# Fitting a helical minibinder to 8-oxo-dGTP diphosphatase

How does a small protein hold on to a surface where acids, bases and greasy side chains sit close together? It has to cover the nonpolar parts without stranding the charges. That is our problem on this 8-oxo-dGTP diphosphatase from Bacteria candidate phyla, where the site is mostly loops with a few strand residues.

Here is the target: MKKIRTVGCFMEYEGKFLILRRQHHKPDGNTWGLPAGKPDQGESDEDAMVRELKEETGYKAEVNELTLLGEYMFEYPDLYLEFPTYQLKLDQLFEVVHRPDEHLEYRWVSAQECDAMPDLIRGFHDLLRRVGFIHTPLAHQD

And here is our starting binder, with three helices and 66 residues: LNDSYSPGFREAFARFEYFFEATKGKVTESDIDEFLLQFIGIDPNATPEDVREFEKAMREFLESKQ

Every structure and effect we discuss is computed, and none is confirmed by experiment. Each variant is built on the best design so far, the incumbent, and compared with it. Replacements always refer to the binder.

## The rim of the site

We begin with S30H/E55W, which is predicted to diminish binding. On helix 2, histidine turns a glancing contact with target K38 into packing and a backbone hydrogen bond. On helix 3, however, glutamate's salt bridge to target K2 disappears, and tryptophan finds no steady partner. That loss may outweigh the gain.

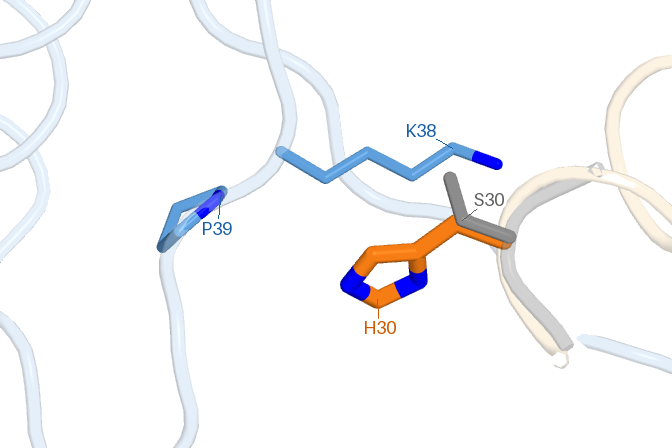
S30H beside target K38 and P39, with the old side chain gray, the new one orange and target residues blue. Here and below, any dashes link polar atoms that lie close in one sampled model; a bond that most other predictions lack is treated as absent in the text.

Y18D/E34Q is also predicted to diminish binding. The helix 1 tyrosine rests on target H25, whereas aspartate makes no lasting contact, and neighboring binder F19 lets go of the same loop. Glutamine at 34 still touches target P27 but reduces a salt bridge with target R22 to a hydrogen bond. Either replacement could be responsible.

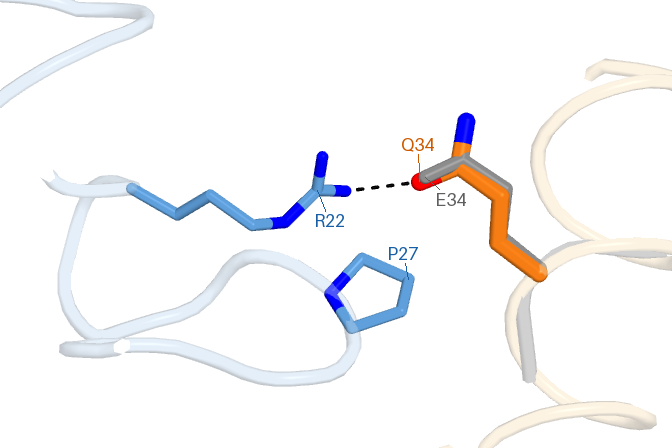
E34Q with target R22 and P27.

## The target's aspartates and their loops

Next comes L36K/Q38T, and the prediction is a boost in binding. Leucine at 36 packs against target K2 and L79; lysine keeps the L79 contact and reaches target D78 for a salt bridge. Threonine retains glutamine's hydrogen bond to the backbone of target D28 and adds another to that residue. Both plausibly suit these acidic partners, and this pair becomes the incumbent.

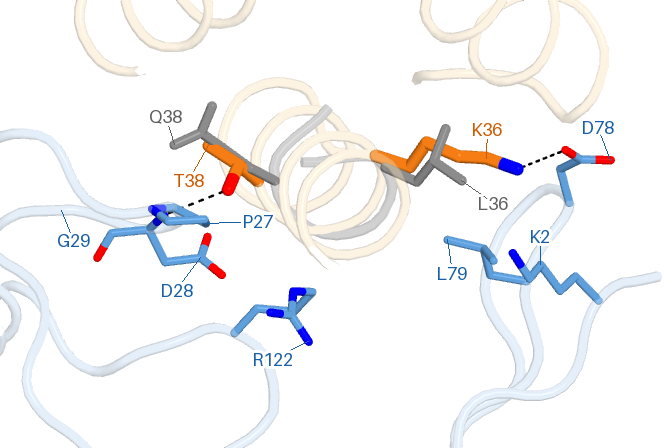
Q38T and L36K among target residues including D28, D78 and L79.

With V51I/R52Q, predicted binding diminishes sharply. Isoleucine touches target P77 and D78 just as valine does. Glutamine, though, offers target D78 only a neutral hydrogen bond where arginine forms a salt bridge. The missing charge is the likelier cause, although extra bulk at 51 may contribute.

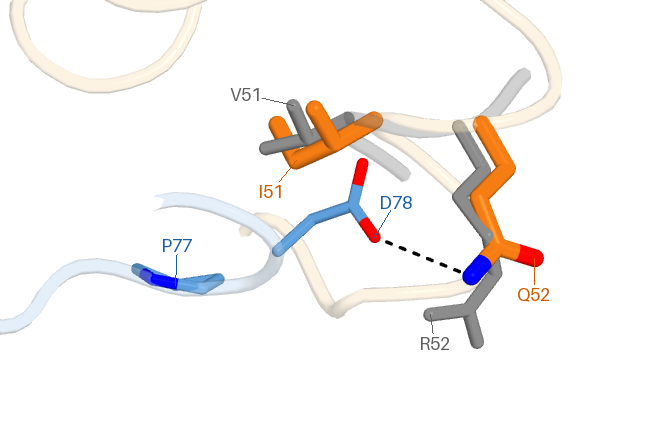
V51I and R52Q against target P77 and D78.

A22G/P48V is predicted to diminish binding as well. Valine keeps proline's contact with target P77 and adds D78, but glycine gives up alanine's packing on target H25. Glycine also tends to loosen helices, so we may be losing both a contact and its support.

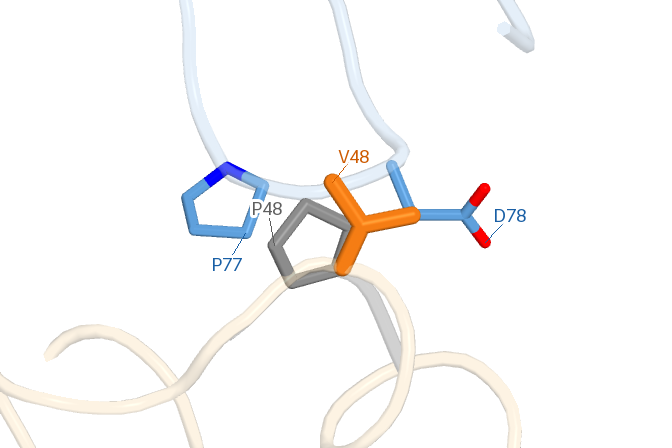
P48V next to target P77 and D78.

For A22R/E55R, binding is predicted to diminish greatly. In the incumbent, binder A22 touches target H25, and binder E55 now lies near the like-charged target D78, so reversing that charge might look attractive. But the variant has no reliable modelled placement, leaving us no new contacts to explain the result.

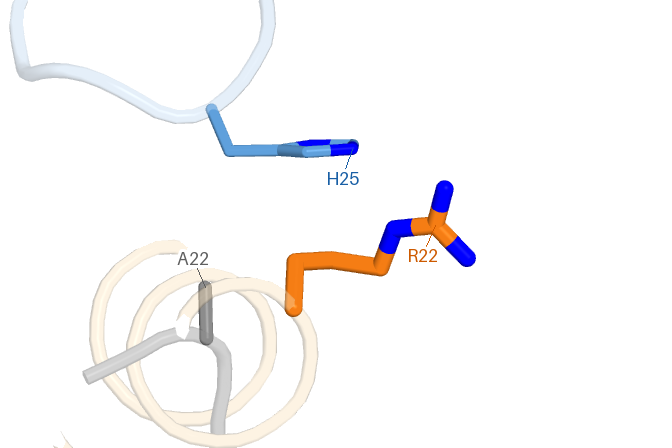
A22R at target H25.

## Helix 2, from target K38 to the nonpolar patch

S30D/E34D is predicted to boost binding. At 30, serine's hydrogen bond to target K38 gives way to a salt bridge, packing and a backbone hydrogen bond. The shorter acid at 34 switches from target R22 to K38 and no longer crowds the negative target D28. Binder D33 loses its own bridge to that lysine, yet the charges seem better arranged overall. We carry both replacements forward.

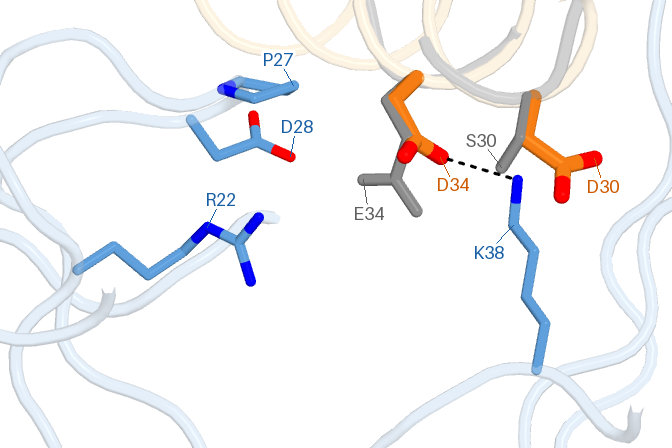
E34D and S30D with target R22, P27, D28 and K38.

D33M/L37F, by contrast, is predicted to diminish binding substantially. Methionine preserves packing on target K2 and I4 but cannot keep aspartate's salt bridge to K2. Phenylalanine picks up target D28 and I121 while losing leucine's contact with I4 and its backbone hydrogen bond to R122. Binder D30 also loses its bonds to target K38, suggesting that the helix sits differently.

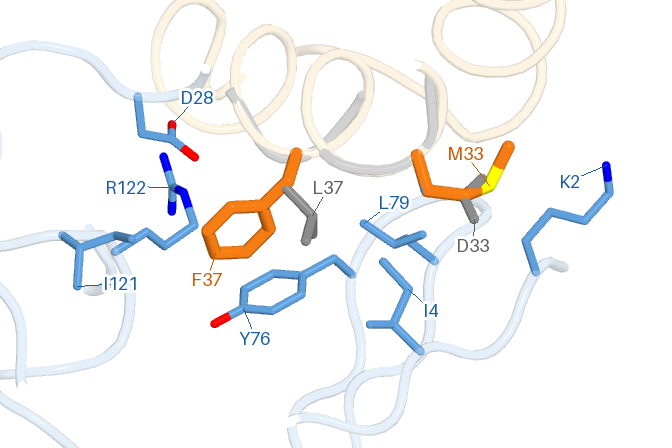
L37F and D33M amid target residues including K2, I4, Y76, L79 and R122.

Now take T38R/R52Y: predicted binding again diminishes steeply. It replaces both the threonine hydrogen-bonded to target D28 and the arginine paired with target D78. No trustworthy arrangement emerges, so we can only suspect that disturbing both attachments is too costly.

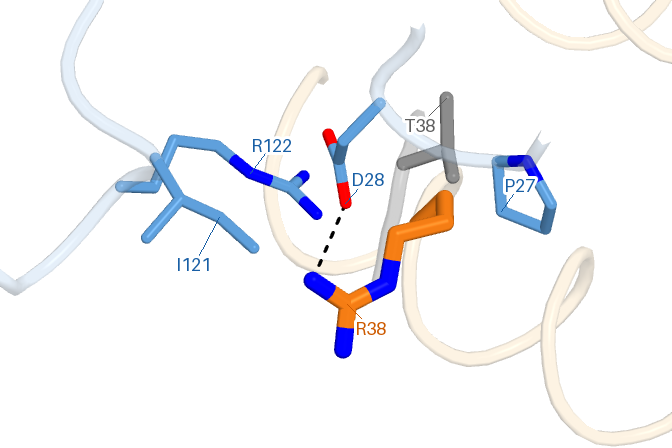
T38R near target P27, D28, I121 and R122.

D34I/L37F is likewise predicted to diminish binding heavily. Isoleucine cannot replace aspartate's salt bridge to target K38, and phenylalanine enlarges a side chain already nestled against target I4, Y76 and L79. The variant's position is too uncertain to read contacts from, and although L37F recurs, we never see it alone.

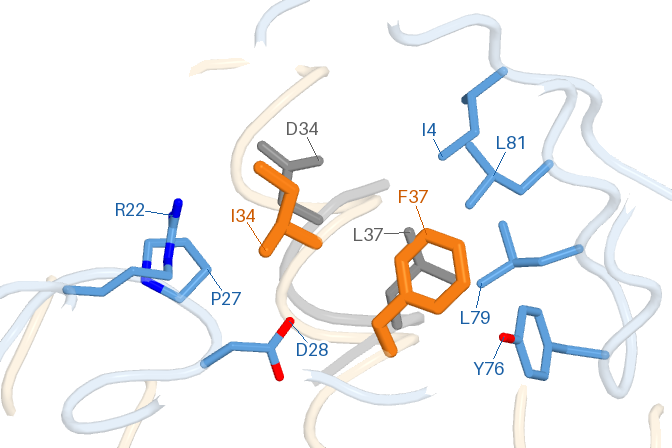
D34I and L37F with target residues including I4, R22, P27, Y76 and L79.

With D34R/A46H, the prediction is greatly diminished binding. Binder A46, in a loop, only grazes target P77, while arginine at 34 puts a positive charge where an acid pairs with target K38. Repulsion is a reasonable guess, but there is no dependable model of the complex to check it against.

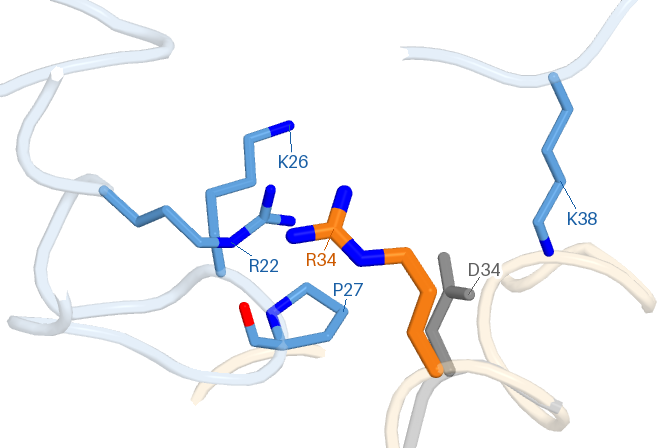
D34R, laid onto the incumbent's pose, near target R22, K26, P27 and K38.

## Packing against target P27, Y76 and P77

F35W/A57L is predicted to boost binding. Phenylalanine touches target P27, and the broader tryptophan covers K26 too. Position 57 has no steady target contact before or after, so any effect there is presumably indirect. The gain comes even though binder D30 loses its salt bridge and binder F19 leaves target H25. This is our new incumbent.

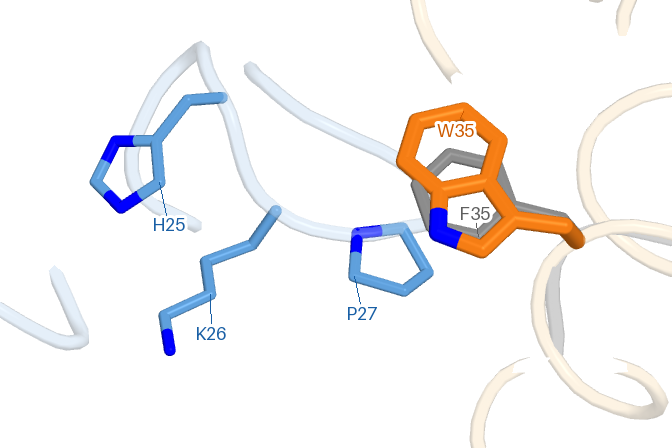
F35W alongside target H25, K26 and P27.

L37V/P48V is predicted to diminish binding. Leucine reaches target I4, Y76, L79 and R122, with a backbone hydrogen bond to the last; the shorter valine keeps only L79. Position 48 touches target P77 either way. An underfilled patch seems likely, though P48V appears in an earlier setback too.

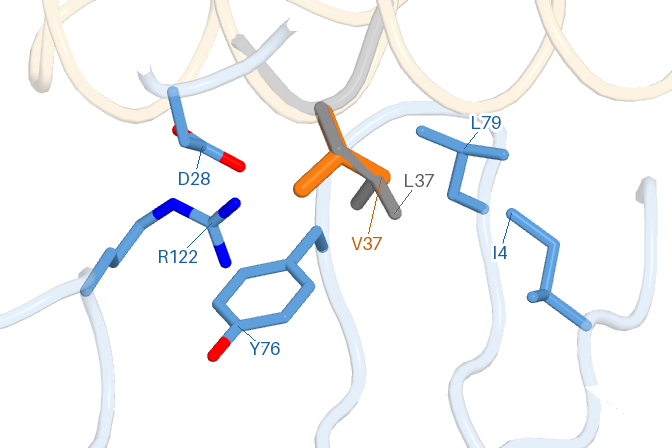
L37V facing target I4, D28, Y76, L79 and R122.

For Y18N/V51E, predicted binding diminishes by a wide margin. Asparagine hardly reaches target H25, where tyrosine packs. Glutamate keeps valine's contacts and hydrogen-bonds to the backbone of target D78, but it sets one acid beside another, and binder R52 stops packing there. Lost ring contact and repulsion probably both matter.

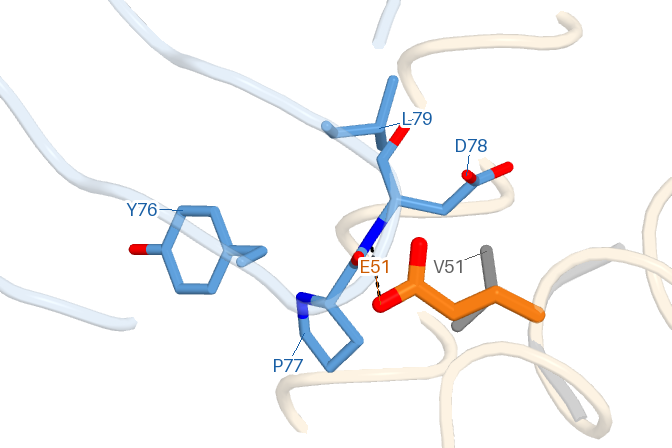
V51E beside target Y76, P77, D78 and L79.

D34E/I40V is predicted to leave binding essentially unchanged. Glutamate swaps target K38 for R22, while binder D30 and D33 take up the lysine. Valine holds target Y76 and P77, trading R122 for L79, and binder K36 loses its salt bridge. These exchanges appear to balance, and the incumbent stays.

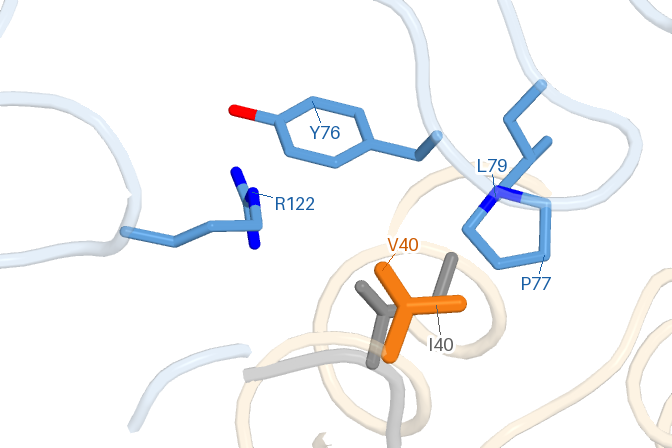
I40V with target Y76, P77, L79 and R122.

W35M/T38F is predicted to diminish binding severely. Methionine keeps target P27 but loses tryptophan's contact with K26. Phenylalanine still touches target D28, without threonine's backbone hydrogen bond. Binder K36 and L37 also shed contacts, and new hydrogen bonds from binder R15 apparently cannot compensate.

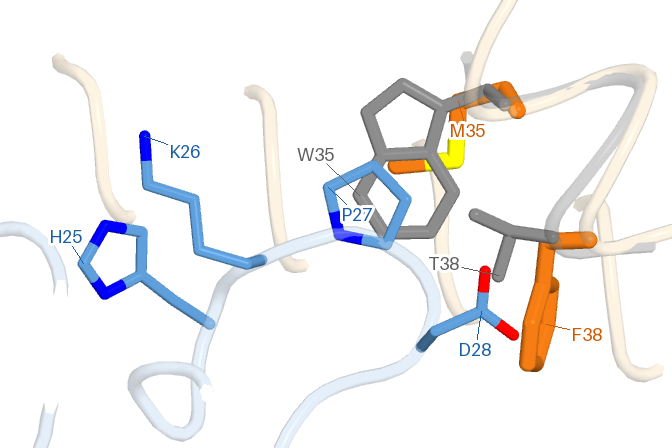
T38F and W35M along target H25, K26, P27 and D28.

## The interface as a whole

Our best design combines L36K/Q38T, S30D/E34D and F35W/A57L. It is predicted to bind far better than the start, with a confidently modelled interface.

Its sequence is: LNDSYSPGFREAFARFEYFFEATKGKVTEDDIDDWKLTFIGIDPNATPEDVREFEKLMREFLESKQ

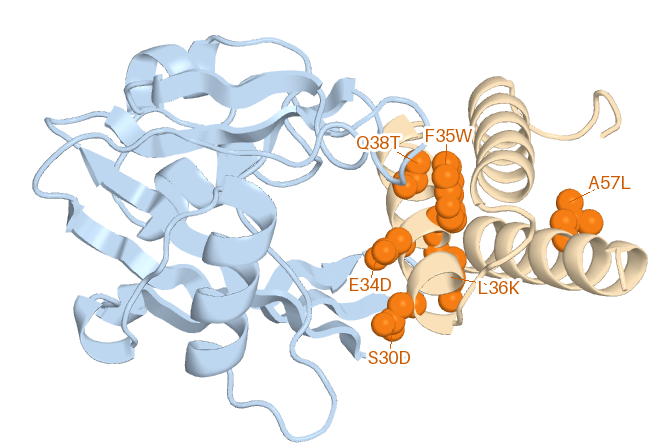
The final complex, with the target pale blue, the binder pale orange and side chains that differ from the start as orange spheres.

So what does this target want? Because replacements come in pairs, each preference is an inference. The predictions favor helix 2 as the main contact, with leucine at 37 and isoleucine or valine at 40 covering the patch around target Y76. They favor acids at 30, 33 and 34 facing the target's K2 and K38, with either aspartate or glutamate workable at 34.

Along the target loop from H25 to D28, they favor tyrosine at 18, alanine at 22, tryptophan at 35 and a small hydrogen-bonding threonine at 38. Around target P77 and D78, they favor proline at 48, valine at 51, arginine at 52 and, less certainly, lysine at 36.

The predictions argue against removing the charge at 33, 34 or 52, placing an acid at 51, putting a bulky side chain at 38, trimming the ring from 18, or making 37 larger or smaller.